# Nanobody substitutions against Roseburia acylphosphatase

Target, an acylphosphatase from Roseburia: MEIRQHLNVYGRVQGVGFRYRAKRMADALELTGTVRNMEDGSVELEVQGDDRLIEEYIDRLCHSSYIFVSRIERCDREPVSEQDFRILDYY

Starting nanobody, numbered sequentially along its chain: QVQLVESGGALVQPGGSLRLSCAASGFTVSDATLRWYRQAPGKEREWVAGMLLLSGTISYEDSVKGRFTISRDDARNTVYLQMNSLKPEDTAVYYCNVIGERMYWGQGTQVTVSS

Computed backbone of the complex, before any changes:
């Protein structure tokens, strides 16, 4: 089932390659969305696609030696028309 | 209410073995990805092992590959970490973790590898 989720991701997640990992994993699982660093040190992530692949995606993001995800807050969003996964600039 | 309780931590000699348990309540372990982390004194918490829900893929941090094995007992709603060939650098508090609407952590269990 196609869904969209919004995630706020906390921990050691900026300056450690997280956004590149987020894009690489999303592309591999054919998911669309966006990722950006936030001024508070967290990462904002939106991901859209098959609901089961989104769970796999989140799990893979956590399995890293250098990136430490200490807390995630997630909620549903309405799906949008979207073709890729993009890294966005700072807010 | 999601709860995770780790147990099985002990003092062991280098080269020894230990099995950690993570007893879960408030959800069924077969419906979630559970993972193990550890935190050594003065270090940041790091991921050790995970068992992915959808694919069933099991993955390990490089320094524990071949020595640690994650497994699951659905009847007991428990996840295990079998640790073999333990080294002093494996000394840490070990935590299990699940992600639902947010991340949930257990209280941890202390593993000490020393002669």

All structures and binding effects described here were computed, not measured.

## CDR2 and the target helix

The first mutant combined G50->D and S55->P in CDR2 and ranked far worse than the starting design. G50 had only grazed target H63, while S55 had hydrogen-bonded to target E56. The mutant had no reliable pose. Proline removes hydrogen-bond donors and aspartate adds charge where there was no side chain, but their effects could not be separated.

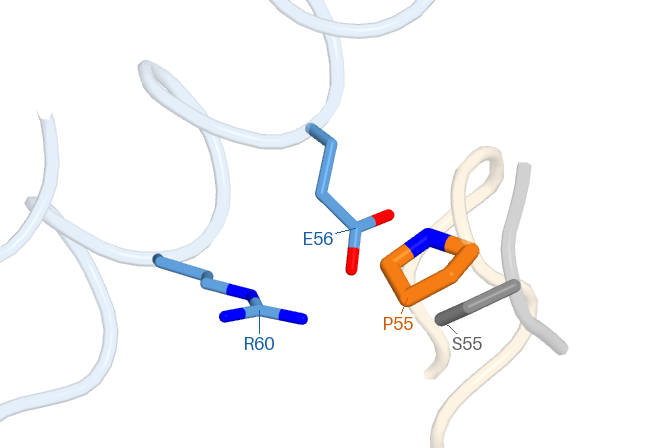
S55->P laid onto the earlier pose near target E56 and R60, with the old side chain gray, the new one orange and target residues blue. Dashes in these pictures mark polar contacts in a single prediction; the description keeps to bonds found in a majority of the models.

Pairing L54->T in CDR2 with I99->T in CDR3 was predicted to diminish binding. L54 had packed against target R52, L53 and E56, whereas T54 lay against R52 and E55. Of the faint contacts from I99 to target I58, C62, I72 and R74, threonine kept only the last. Elsewhere, binder T33 lost target D59. Reduced nonpolar surface at either site may have been the cost.

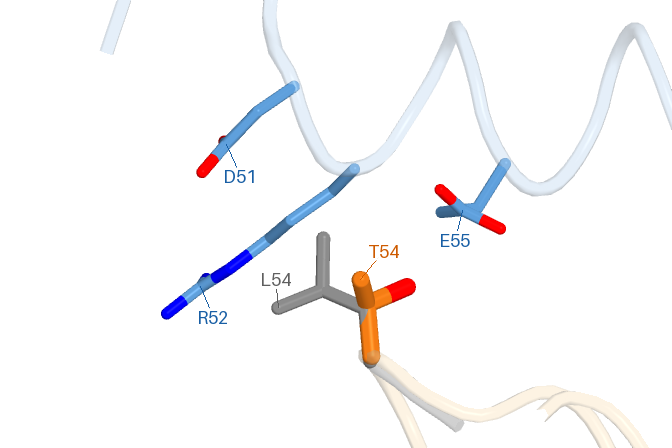
L54->T near target D51, R52 and E55, with the old binder laid onto the new pose.

With S55->R alone, the modelled interaction got weaker. The serine's hydrogen bond to target E56 disappeared, and the arginine found no stable contact. Opposite charges did not produce a salt bridge, perhaps because the long side chain was poorly placed for one.

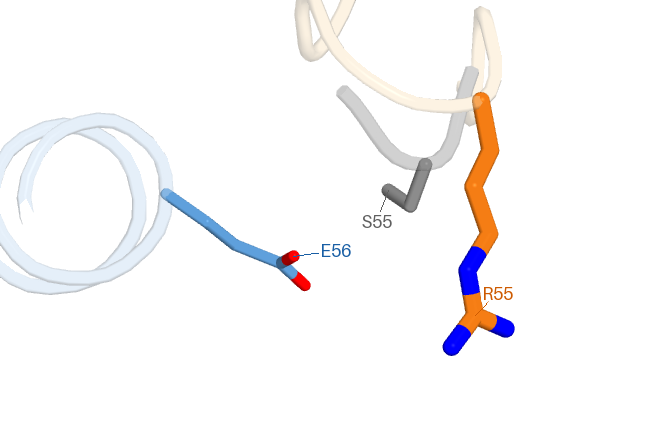
S55->R beside target E56.

The CDR2 substitution S59->I was far inferior by the score. Serine had hydrogen-bonded to target H63, and the mutant could not be placed with confidence. Isoleucine cannot make that side-chain bond, and its branched, nonpolar bulk may have fitted badly beside the histidine.

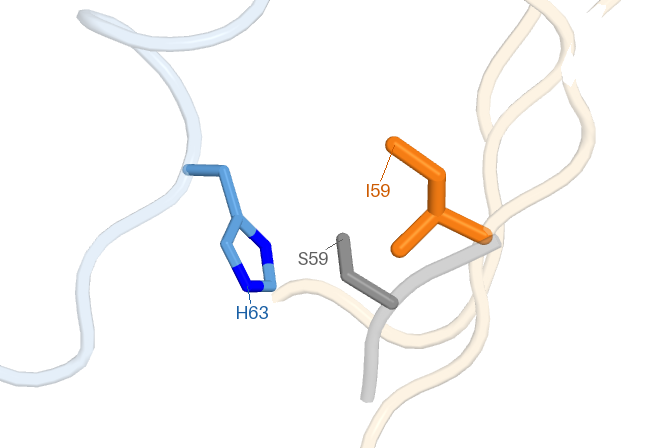
S59->I beside target H63.

## CDR1 and CDR2 along the helix

R35->M, in CDR1, was predicted to diminish binding sharply. The arginine had formed a salt bridge with target D59 and a hydrogen bond to target H63. Methionine is long but uncharged and could replace neither. No dependable pose emerged, suggesting that this arginine anchored the nanobody on the helix.

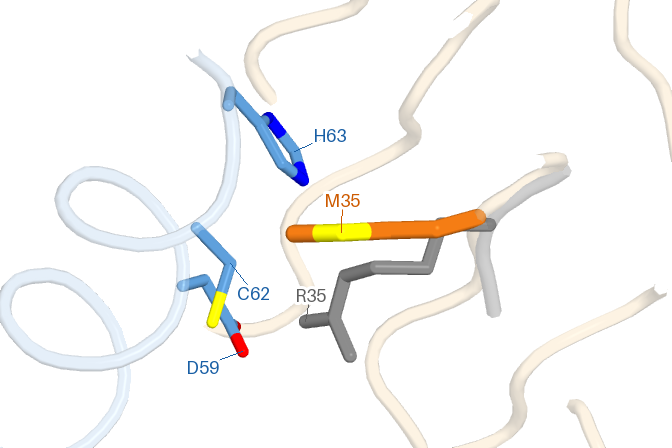
R35->M laid onto the earlier pose, with target D59, C62 and H63.

L54->Y ranked better and became the best design so far. The tyrosine packed against target R52 and E55, in place of leucine's R52, L53 and E56. Binder R35 gained packing on target C62, while framework Y37 and W47 gained hydrogen bonds to the C62 backbone and H63, respectively. Some contacts went, including the bond from binder T33 to target D59.

A flat ring can lie along the aliphatic stems of charged residues, which may have helped. Several of the same shifts had appeared in the double-threonine mutant, so they did not explain the gain by themselves.

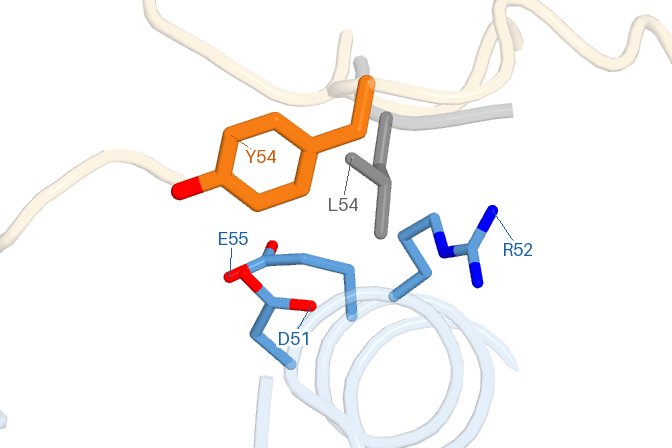
L54->Y near target D51, R52 and E55, with the old binder laid onto the new pose.

On this tyrosine background, S59->Q gave a weaker modelled interaction. The serine by now only brushed target H63, and glutamine instead brushed target D59. Such faint contacts explained little, although the longer side chain may have been harder to accommodate.

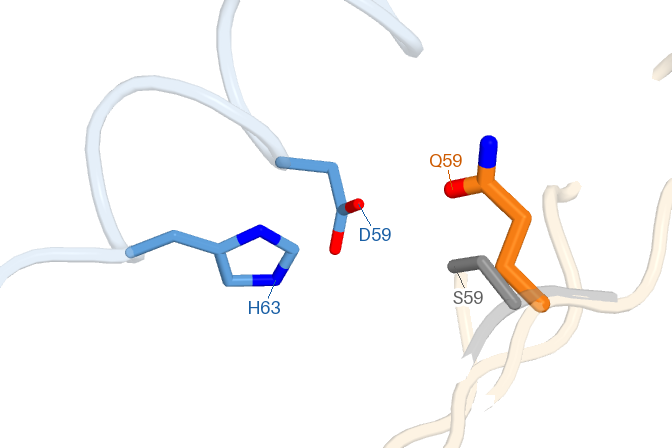
S59->Q with target D59 and H63.

## CDR3 and the helix-facing loops

The CDR3 double mutant I99->D and G100->T ranked far worse than the best design so far. I99 had packed on target I58, and the G100 backbone had hydrogen-bonded to target R74. The new pose was too uncertain to read. A charge beside a hydrophobic residue could have been responsible, as could the loss of glycine's backbone freedom.

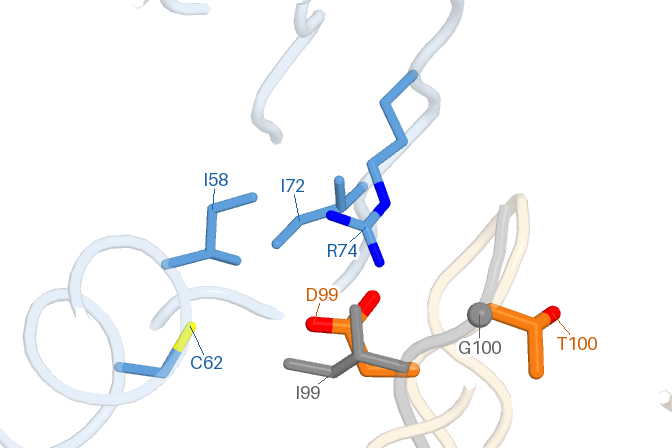
I99->D and G100->T laid onto the earlier pose, with target I58, C62, I72 and R74.

The modelled interaction became much weaker with T33->D in CDR1. Threonine had rested against target D59, and the mutant yielded no trustworthy pose. Repulsion was a plausible cause, since the substitution brought a carboxylate up to an acidic stretch of helix.

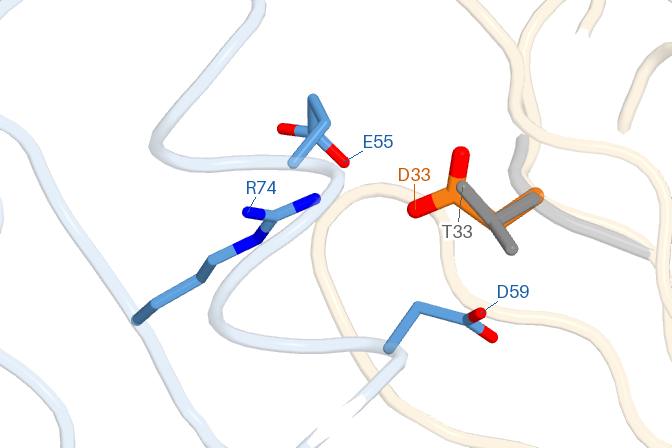
T33->D laid onto the earlier pose, with target E55, D59 and R74.

L52->W, in CDR2, was also far inferior by the score. Leucine had packed against target E56 and D59, but tryptophan left the complex without a convincing arrangement. Its large, rigid ring probably needed more room than this spot offered.

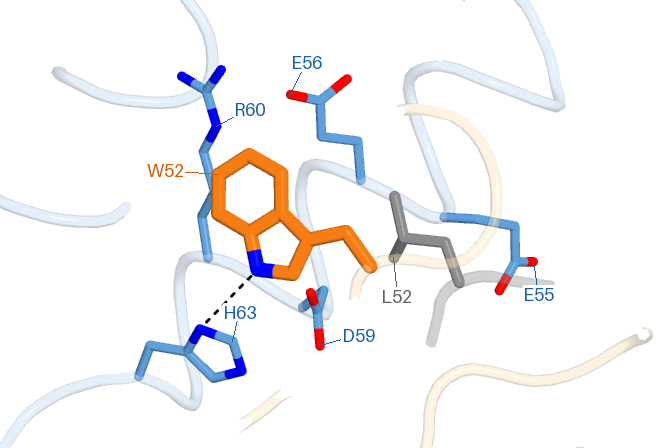
L52->W among target E55, E56, D59, R60 and H63.

Together, Y54->K in CDR2 and M103->Q in CDR3 were predicted to diminish binding greatly. Y54 had lain against target R52 and E55. M103 had packed along the target strand from V69 to I72, with a backbone-to-backbone hydrogen bond to I72. No reliable pose remained. Both substitutions made a packing side chain more polar, and either could have caused the loss.

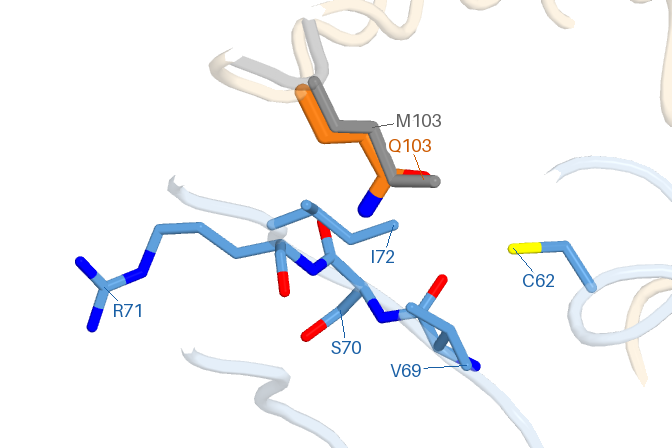
M103->Q laid onto the earlier pose, with target C62, V69, S70, R71 and I72.

A mutant carrying L52->R and Y54->W ranked far worse. The new arginine kept leucine's packing on target E56 and D59 and formed salt bridges with both, but it also came close to the positive target R60. W54 touched target R52 and no longer E55. Binder R35, L53 and I99 lost their packing on target C62, E55 and I58, respectively, although I99 gained a backbone bond to R74. Repulsion or extra bulk may have outweighed the salt bridges.

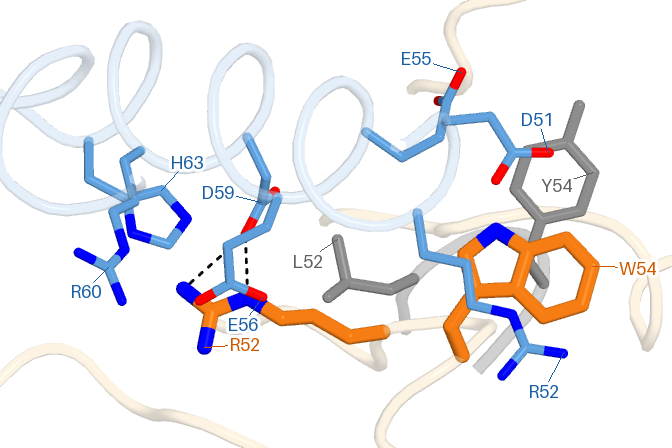
L52->R and Y54->W with target D51, R52, E55, E56, D59, R60 and H63.

## CDR3 at the target strand

I99->L was predicted to boost binding and joined Y54 in the best design so far. Isoleucine had packed on I58 in the target helix, whereas leucine packed on I72 and R74 in the strand. Binder T33 lost its packing on target D59. Leucine branches farther from the backbone, which may have given an equally hydrophobic side chain a better fit to the strand.

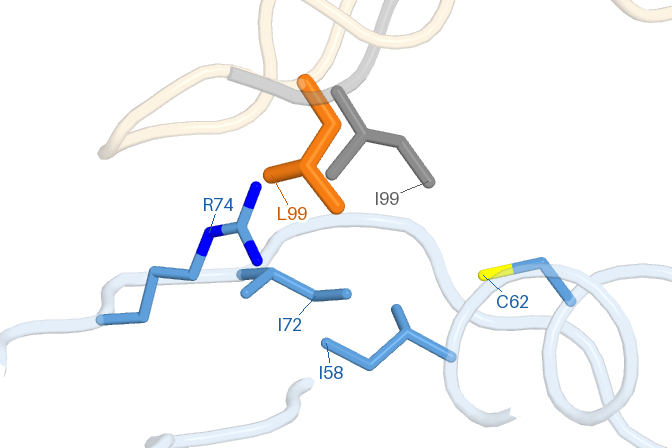
I99->L with target I58, C62, I72 and R74.

E101->R, further along CDR3, was inferior by the score. Both residues made the same backbone-to-backbone hydrogen bond with target R74, so the contacts did not account for the drop. A positive charge near that arginine may have been unfavorable.

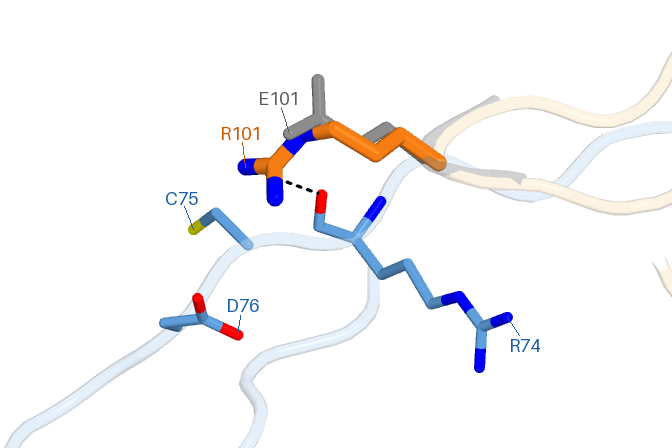
E101->R with target R74, C75 and D76.

## The CDR2 tip and target E55

With L53->N and Y54->L, the modelled interaction got stronger, and both were carried forward alongside L99. L53 and Y54 had each packed on target E55. Now N53, L54 and S55 all made backbone hydrogen bonds to E55, binder L52 packed against it, and binder T33 lost its bond to it. L54 also packed on target D51 and R52.

The loop appeared to have settled around the glutamate. Asparagine suits tight turns and might have allowed this, but it was never tested alone. Position 54 was back to its original leucine, so the preferred residue there seemed to depend on the surrounding design.

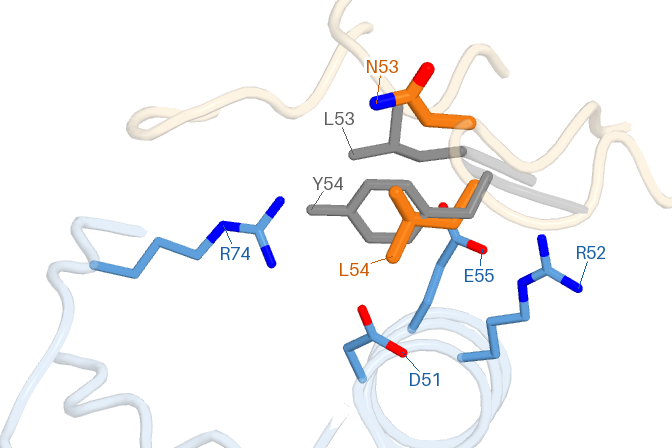
L53->N and Y54->L with target D51, R52, E55 and R74.

## Flanking positions in CDR3 and CDR2

E101->S ranked about level with the best design so far and was not kept. The backbone bond to target R74 persisted, suggesting that the glutamate side chain was dispensable. In CDR2, N53 and L54 lost their backbone bonds to target E55, and N53 took over from L52 in packing against it, with no clear net effect.

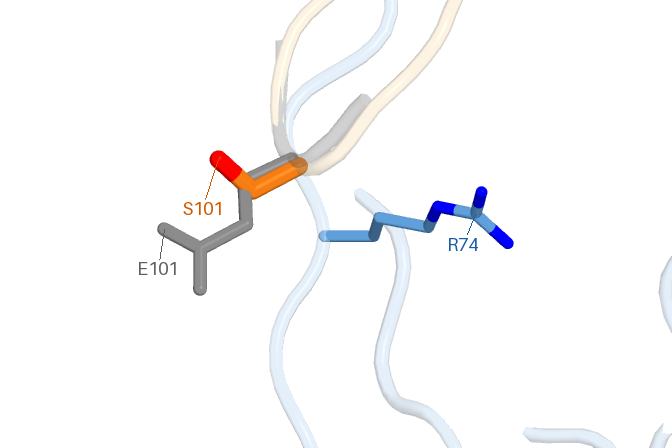
E101->S beside target R74.

S59->N left predicted binding essentially unchanged, and serine stayed. The faint contact with target H63 gave way to no consistent contact at all. Considering isoleucine and glutamine too, this position seemed to need a compact polar residue more than a particular bond.

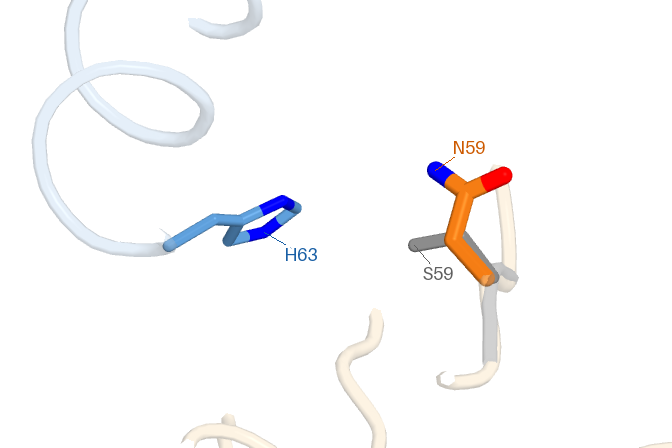
S59->N beside target H63.

L99->E gave a weaker modelled interaction. Glutamate formed a salt bridge with target R74 but gave up leucine's packing on I72 and R74. Nonpolar contact appeared to be worth more here than an ion pair, which must repay the cost of stripping water from both charges.

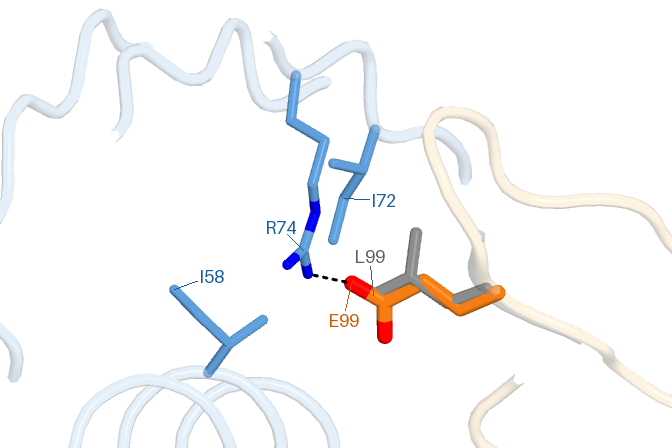
L99->E with target I58, I72 and R74.

The combination of S55->N and G100->Y was far inferior by the score. Y100 retained glycine's backbone bond to target R74, and binder M103 gained packing on target V69. However, N55 made no lasting contact, and the backbone bonds from binder positions 53, 54 and 55 to target E55 all vanished. Since the E101->S mutant had lost two of those harmlessly, they may not have been the whole explanation, and neither substitution could be singled out.

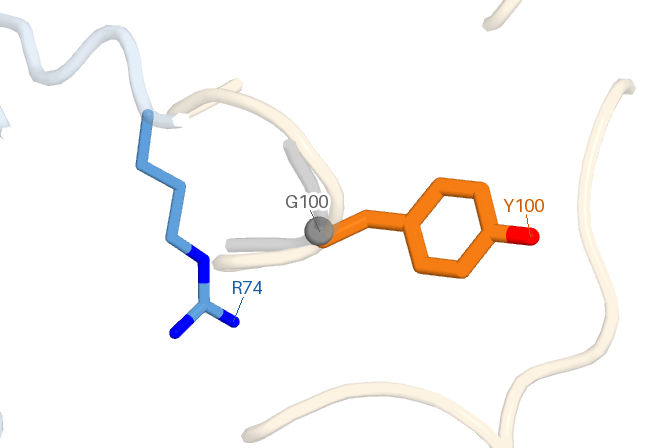
G100->Y beside target R74.

## The overall interface

The best design overall differed from the start only by L53->N and I99->L. It ranked far better than the starting nanobody and had a confidently predicted interface.

Its sequence: QVQLVESGGALVQPGGSLRLSCAASGFTVSDATLRWYRQAPGKEREWVAGMLNLSGTISYEDSVKGRFTISRDDARNTVYLQMNSLKPEDTAVYYCNVLGERMYWGQGTQVTVSS

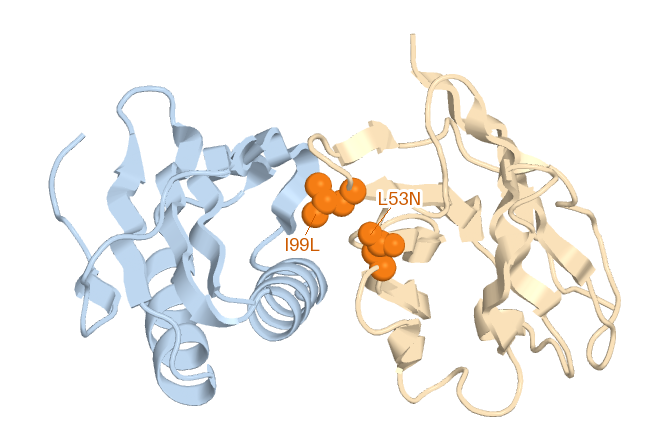
The whole final complex, with the target pale blue, the binder pale orange and the side chains that differ from the start as orange spheres.

Along the target helix, the predictions favored arginine at binder position 35, paired with D59, and a medium-sized nonpolar residue at 52. The best CDR2 tip was N53, L54 and S55, offering its backbone to target E55 while L54 packed on D51 and R52. Binder position 59 suited serine or asparagine.

Along the target strand, they favored leucine at binder position 99, against I72 and R74. The backbones of binder G100 and E101 bonded to R74, and M103 packed on target S70 to I72. Serine served as well as glutamate at 101. The untested framework residues completed the site: Y37 and W47 met target C62 and H63, R45 and W105 packed on target F68, and E44 paired with target R12.

The predictions argued against removing binder R35, an acid at 33 or 99, arginine at 55 or 101, tryptophan at 52, and isoleucine or glutamine at 59. Replacing G50, G100 or M103 fared badly too, though only ever in double mutants. Overall, close packing and backbone hydrogen bonds were favored over added salt bridges.